User: The target is a plasmid stabilization system protein from Pirellulales: MSDRPLFIRPEAKQDLGEARAWYDQQQEGLGSEFLAKVYERFEEIEQSPQHYAAGYHGVRAANVDRFPYIVRFAEINSRIEVIAVHHGSRNPSEWRRRAGN
The starting minibinder is: QEYIDLFLPLKSKKSVEKAIEAGKELGITIWELNDYGNLTFYIPEDELDEEEEKELEELFKEMSNIHEENGTFSLSDEDAEKIIEKLKKILAKR

Predicted complex (target, then binder):
């Protein structure tokens, strides 16, 4: 953990804000519950990043518990970078474009 | 080993059972399911040719359009059935 800090890319932070706002519109407090599950997954990723299957450009996928969202992350620049947090049914080209950068 | 992940946010137990059975028939051996019906298949990239990868990409676009049009957390049982049937057609060739 101390040798591999987790960094959330600005685009992924925007993903989180958009998802949180959408869930709050569906039910009061639901966005906070969503974020709690996302940050729980971030902790698990930080502890054991190699537990998660890798795909395109070595980018790994971790499902968010309860919610149909996926965390896309990879080891880049000597850290774990969260590239995207997106609805699992969304077109993969969007997060793949981010991985190429 | 690299994988293509196929995420299916399924609404009912019946749709989950159908999807898992289809995966078994297609020889997909790595998958995960949570308590909320979110099923992910992991398909080794080296088991797919370029045509299969392109067809899977089109399937992903279709699922994305369904999500955008319906604004739903999960695929309806009807949409899930359509997606599963297309998956069978794409991967039955291998």
């Amino acid at each position: 953990m101390s040798d591999r800090p987790l960094f959330i890319r600005p685009e992924a932070k925007q993903d989180l804000g958009e998802a949180r706002a959408w869930y709050d519109q569906q039910q009061e407090g639901l966005g906070s519950e969503f974020l709690a599950k996302v940050y729980e997954r971030f902790e698990e990723i930080e502890q054991s990043p190699q537990h998660y299957a890798a795909g395109y450009h070595g980018v790994r996928a971790a499902n968010v518990d309860r919610f149909p969202y996926i965390v896309r992350f990879a080891e880049i620049n000597s850290r774990i970078e969260v590239i995207a947090v997106h609805h699992g049914s969304r077109n993969p080209s969007e997060w793949r474009r981010r991985a190429g950068n | 080993q690299e994988y293509i992940d196929l995420f299916l946010p399924l609404k009912s137990k019946k749709s989950v059972e159908k999807a898992i059975e289809a995966g078994k028939e297609l020889g997909i051996t790595i998958w995960e399911l949570n308590d909320y019906g979110n099923l992910t298949f992991y398909i080794p990239e080296d088991e797919l040719d370029e045509e299969e990868e392109k067809e899977l990409e089109e399937l992903f676009k279709e699922m994305s359009n369904i999500h955008e049009e319906n604004g739903t957390f999960s695929l309806s049982d009807e949409d899930a059935e359509k997606i599963i049937e297309k998956l069978k057609k794409i991967l039955a060739k291998r």
How does it sit?

Reply: The binder's first strand runs along the target, with Tyr3 pairing backbones with target Ala54, Asp5 forming a salt bridge to Arg72, and Phe7 resting on Pro68, Ile70 and Gly88. From the next strands, binder Glu32 and Thr40 hydrogen-bond to target Asn63. The binder's second helix follows the target from His87 to Arg96, and its loop residue Phe73 meets target Trp22 and Tyr23. All structures and outcomes here are computer predictions, not measurements.

User: What happens if binder Glu2 goes to Asp?

Reply: Predicted binding is weaker. Glu2 lies against target Gly55, and the shorter Asp may not reach it, though the variant has no reliable pose to confirm that.

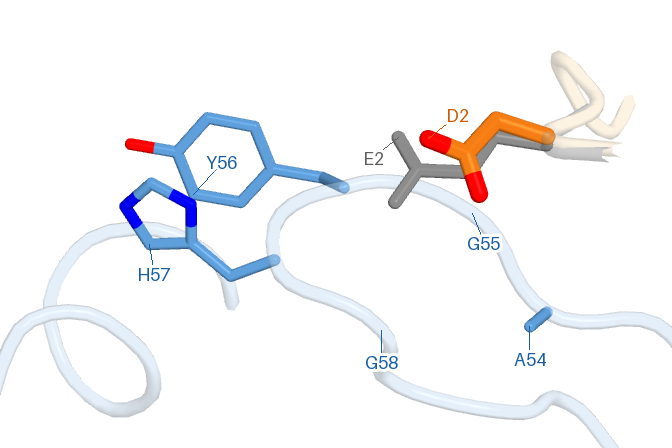
Glu2 to Asp, overlaid on the earlier pose near target Ala54 to Gly58, with the old side chain gray, the new one orange and target residues blue. Each close-up shows one of several predicted models, with close polar atoms joined by dashes; the discussion ignores those that don't recur across predictions.

User: And Glu2 to Tyr?

Reply: This swap is expected to enhance affinity. Tyr extends the contact from target Gly55 to Ala54 and Gly58, probably because glycines leave backbone exposed for a flat ring to lie on. This design becomes the template, the best so far, on which the next step builds.

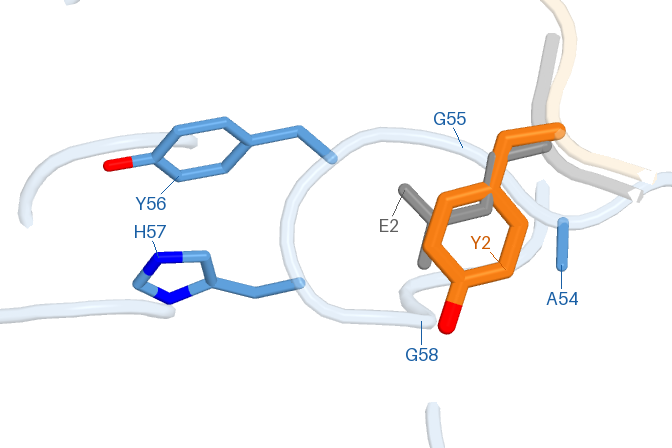
Glu2 to Tyr beside target Ala54, Gly55 and Gly58.

User: Further along that strand, what about Phe7 to Glu?

Reply: It is predicted to be highly damaging. Phe7 covers target Asn63, Pro68, Ile70 and Gly88, a largely nonpolar patch where burying a charge is likely costly. No dependable pose emerges for Glu.

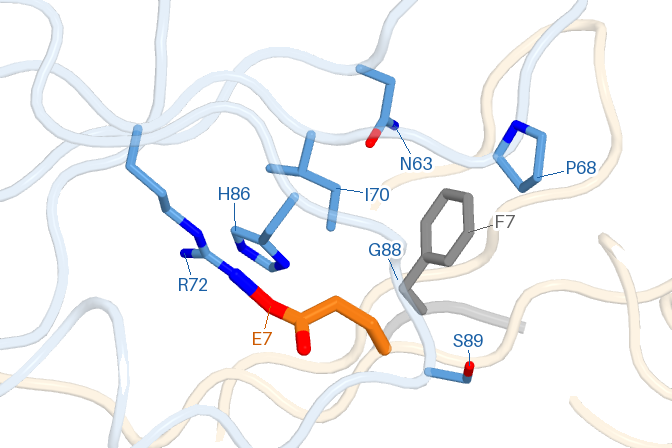
Phe7 to Glu near target Asn63, Pro68, Ile70 and Gly88.

User: How about Phe7 to Met?

Reply: Met comes out ahead in the prediction and joins the template. It touches the same target residues, so contacts alone don't explain the gain; its flexible, nonpolar chain may fit them more comfortably.

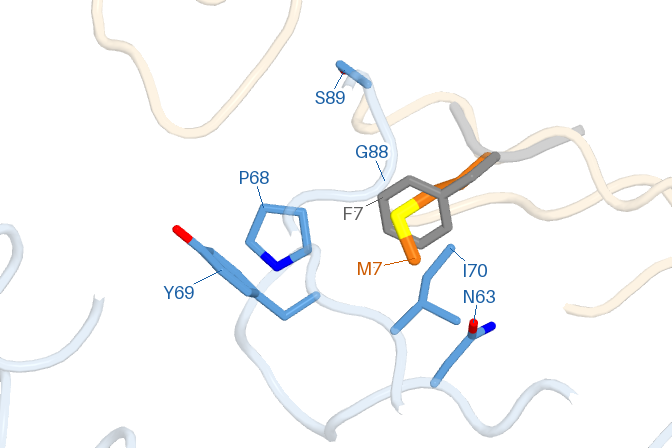
Phe7 to Met among target Asn63, Pro68, Ile70 and Gly88.

User: What does Tyr42 to Val do on the third strand?

Reply: Predicted binding is much weaker. Tyr42 rests on target Ala53, which Val may be too short to cover, although the variant's placement is uncertain.

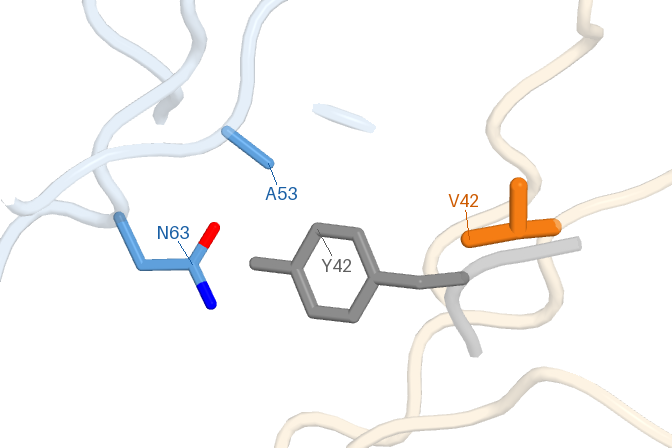
Tyr42 to Val near target Ala53 and Asn63.

User: Suppose Tyr2 goes to Thr.

Reply: That is expected to reduce affinity sharply. Thr keeps target Gly55 but gives up Ala54 and Gly58, and binder His67 loses target Ser89. As with Asp, a short side chain seems to cover too little. Tyr2 stays.

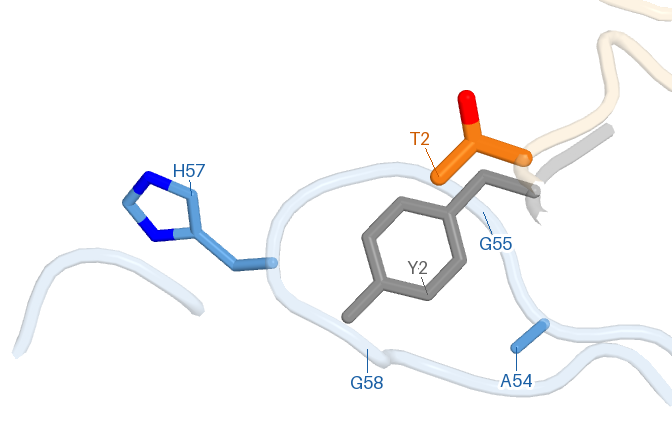
Tyr2 to Thr beside target Ala54, Gly55 and Gly58.

User: In the binder's loop, what about Phe73 to Asp?

Reply: Predicted binding is greatly improved. Asp keeps Phe's contacts with target Trp22 and Tyr23, adds Pro68, hydrogen-bonds to Tyr23 and makes a backbone hydrogen bond to His87. Binder Met63 slips off target Ser89, but the new polar anchoring appears to outweigh that. Asp73 enters the template.

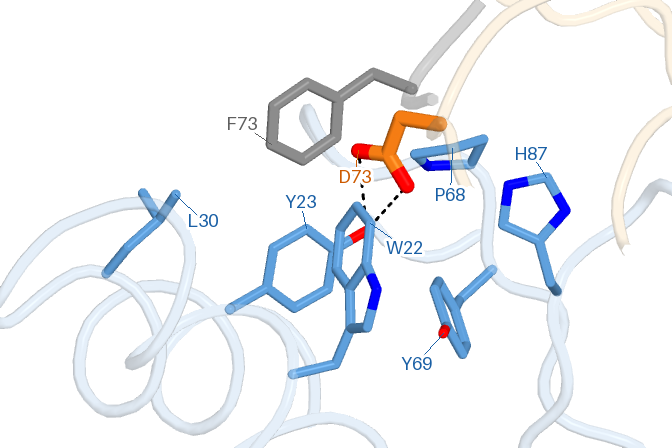
Phe73 to Asp among target Trp22, Tyr23, Pro68 and His87.

User: And Phe60 to Val, in the second helix?

Reply: It comes out behind in the prediction. Phe60 leans on target Pro92, whereas Val touches Ser89. Binder Glu57 picks up Pro92 and other contacts form, but Ser64 loses target Arg90 and a hydrogen bond to Asn91. The ring against proline may help seat this helix.

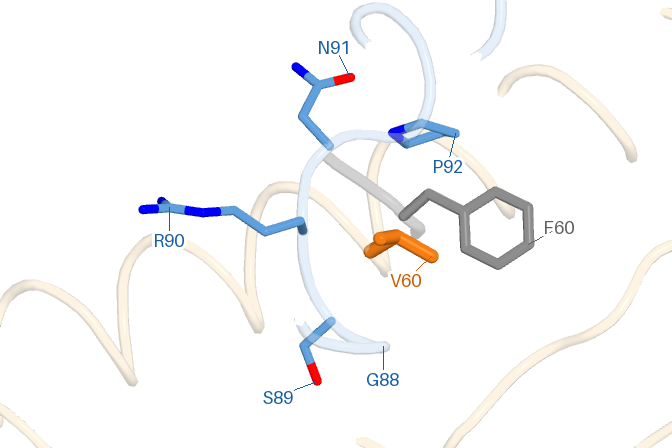
Phe60 to Val along target Ser89 to Pro92.

User: Does Asp49 to Ser matter?

Reply: Predicted binding is essentially unchanged. Neither side chain makes lasting contact with the target from this loop, and the template keeps Asp.

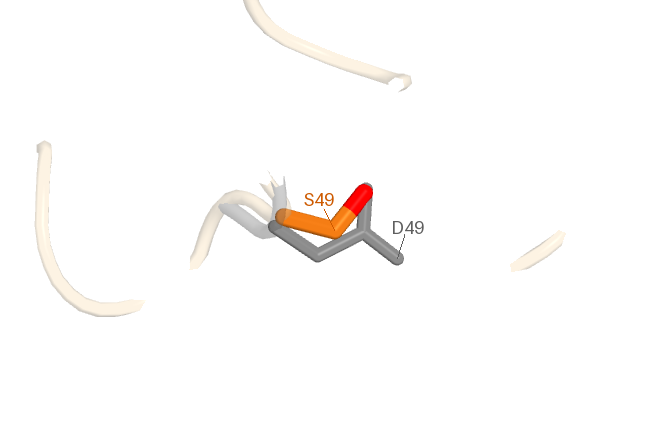
Asp49 to Ser, with no target residue close enough to show.

User: What about the binder's Met63 to Ala?

Reply: This is predicted to be very damaging. Both side chains only graze target Ser89, but with Ala, binder His67 loses target Ser89 and Arg90. Met63 may therefore work indirectly, bracing its neighbour a helical turn away.

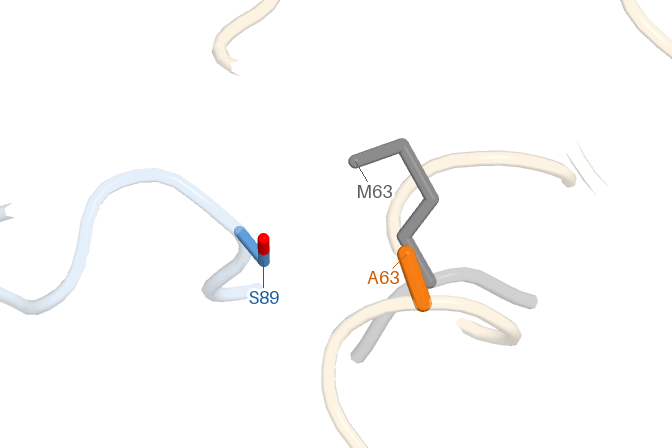
Binder Met63 to Ala near target Ser89.

User: And Phe60 to Gly?

Reply: Predicted binding is greatly reduced. Gly leaves target Pro92 and just brushes Ser89, while binder His67 loses target His87 and Ser89. Contacts gained nearby evidently don't compensate. Like Val, Gly lacks the ring, and it may also loosen the helix.

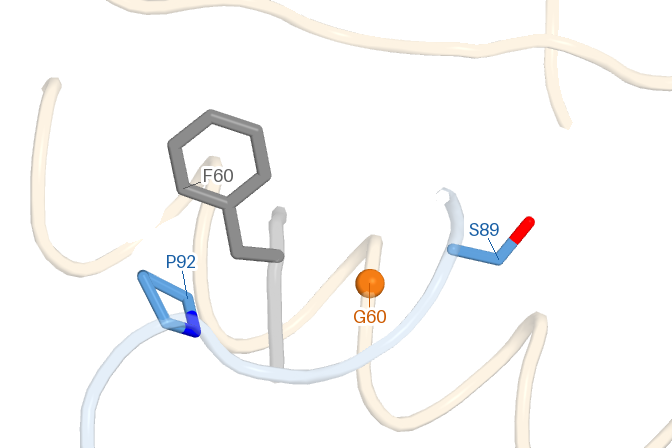
Phe60 to Gly near target Ser89 and Pro92.

User: How does Glu32 to Trp fare on the second strand?

Reply: It falls far behind in the prediction. Glu32 lies against target Asn63 and hydrogen-bonds to it, while Trp makes only glancing contact. Bulk seems a poor substitute for a well-placed acceptor.

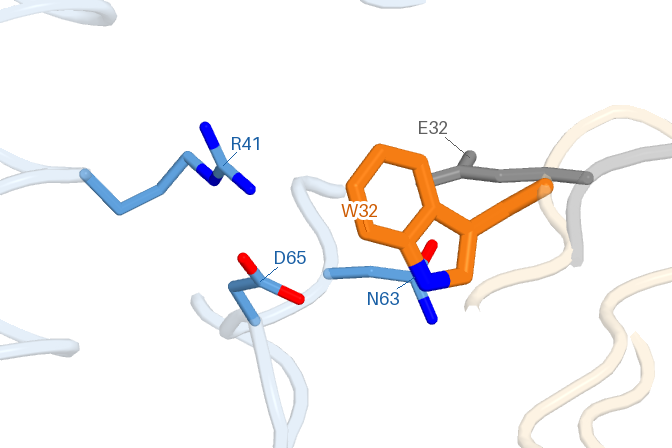
Glu32 to Trp near target Arg41, Asn63 and Asp65.

User: What if Tyr42 goes to Arg?

Reply: Expected affinity drops steeply. Arg only skims target Ala53 and Ala61. The binder's first strand also shifts, gaining other contacts but losing Tyr3's backbone pairing with target Ala54 and Tyr2's hold on Ala54 and Gly58. Taken with Val, this suggests that Tyr's ring matters, beyond mere length.

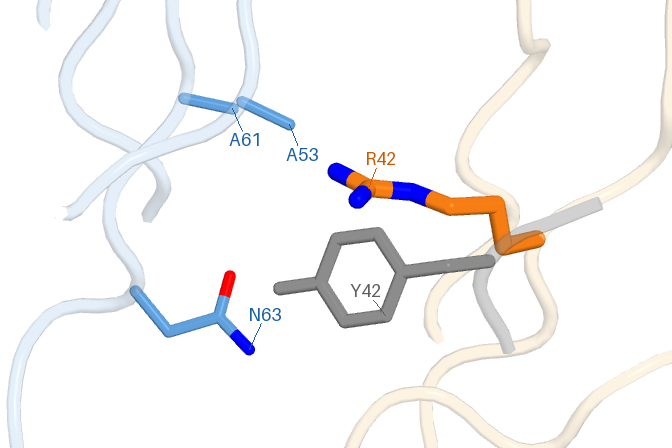
Tyr42 to Arg near target Ala53, Ala61 and Asn63.

User: And Asp73 to Met?

Reply: Predicted binding is far weaker. Met still touches target Trp22, Tyr23 and Pro68 and keeps the backbone bond to His87, but the hydrogen bond to Tyr23 disappears. That points to this bond as an important part of Asp's advantage.

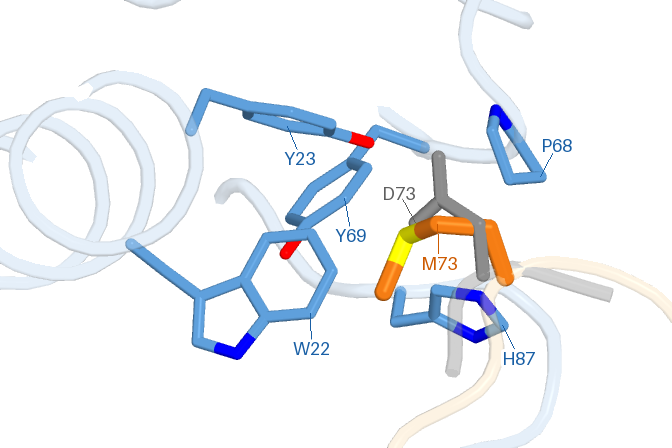
Asp73 to Met among target Trp22, Tyr23, Pro68 and His87.

User: What about His67 to Leu?

Reply: It is predicted to be tolerated, with no clear gain. Leu keeps target His87 but drops Ser89 and Arg90, and binder Ser64 loses some contacts. Binder Met7 and Pro9 newly reach target Ser89, perhaps balancing this. His67 remains.

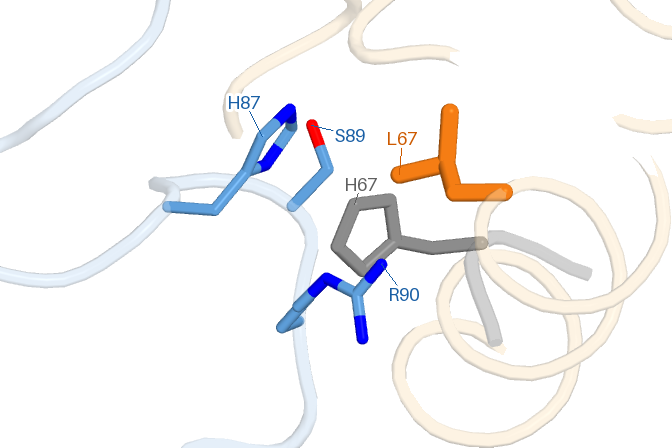
His67 to Leu beside target His87, Ser89 and Arg90.

User: And Lys61 to His?

Reply: Predicted binding stays about level, so Lys is kept. His turns a faint contact with target Asn91 into a hydrogen bond, which may merely replace one with water.

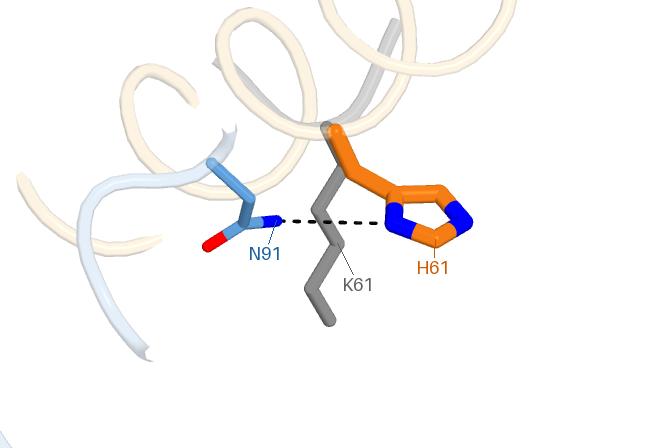
Lys61 to His beside target Asn91.

User: What does Asp73 to Tyr do?

Reply: It is expected to reduce affinity substantially. Tyr retains only its packing against target Tyr23, losing Trp22, Pro68 and the hydrogen bonds to Tyr23 and His87. Like Phe and Met, it seems too large to make Asp's polar fit.

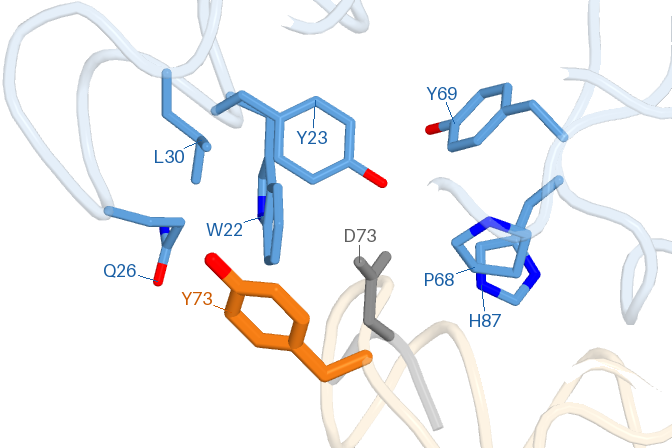
Asp73 to Tyr near target Trp22, Tyr23, Pro68 and His87.

User: And Gln1 to Asp?

Reply: Predicted binding is reduced. Either residue hardly meets target Ala54, and binder Met63 gains contact with target Ser89, so the contacts leave the drop unexplained.

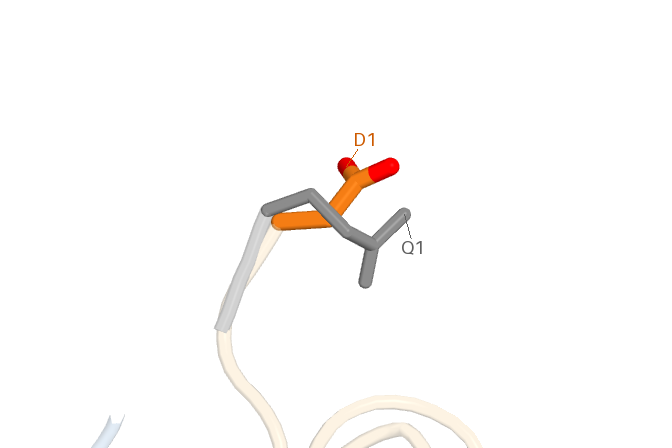
Gln1 to Asp, with no target residue close enough to show.

User: Which design is best overall?

Reply: The template carrying Glu2 to Tyr, Phe7 to Met and Phe73 to Asp. Its predicted binding is far stronger than the starting design's, and its interface is modelled with confidence.
Its sequence is: QYYIDLMLPLKSKKSVEKAIEAGKELGITIWELNDYGNLTFYIPEDELDEEEEKELEELFKEMSNIHEENGTDSLSDEDAEKIIEKLKKILAKR

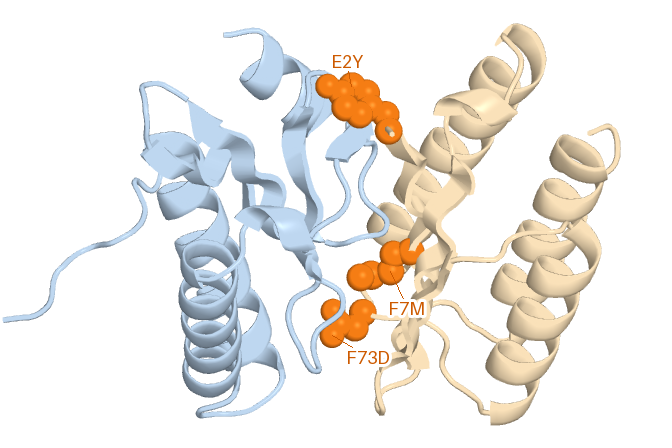
The whole final complex, with the target pale blue, the binder pale orange and the side chains changed from the start as orange spheres.

User: So what does this target want from a binder?

Reply: The predictions favor a broad ring at binder position 2 over target Ala54, Gly55 and Gly58, a flexible nonpolar chain at 7 against Pro68 and Ile70, and a small hydrogen-bond acceptor, Asp, at 73 facing Tyr23.

They also favor keeping binder Tyr42 on target Ala53, Phe60 on Pro92, Glu32 bonded to Asn63, and the long Met63 within the helix, with Gln preferred to Asp at 1. Binder Tyr3, Asp5, Thr40, Glu57 and Ser64 supply backbone pairing and polar links, though no step tests them. Positions 49, 61 and 67 each tolerate the swap tried.

The things to avoid, by these predictions, are short side chains at binder positions 2, 42, 60 and 63, a negative charge at 7, Arg at 42, and bulky residues that give up the hydrogen bonds at 32 and 73.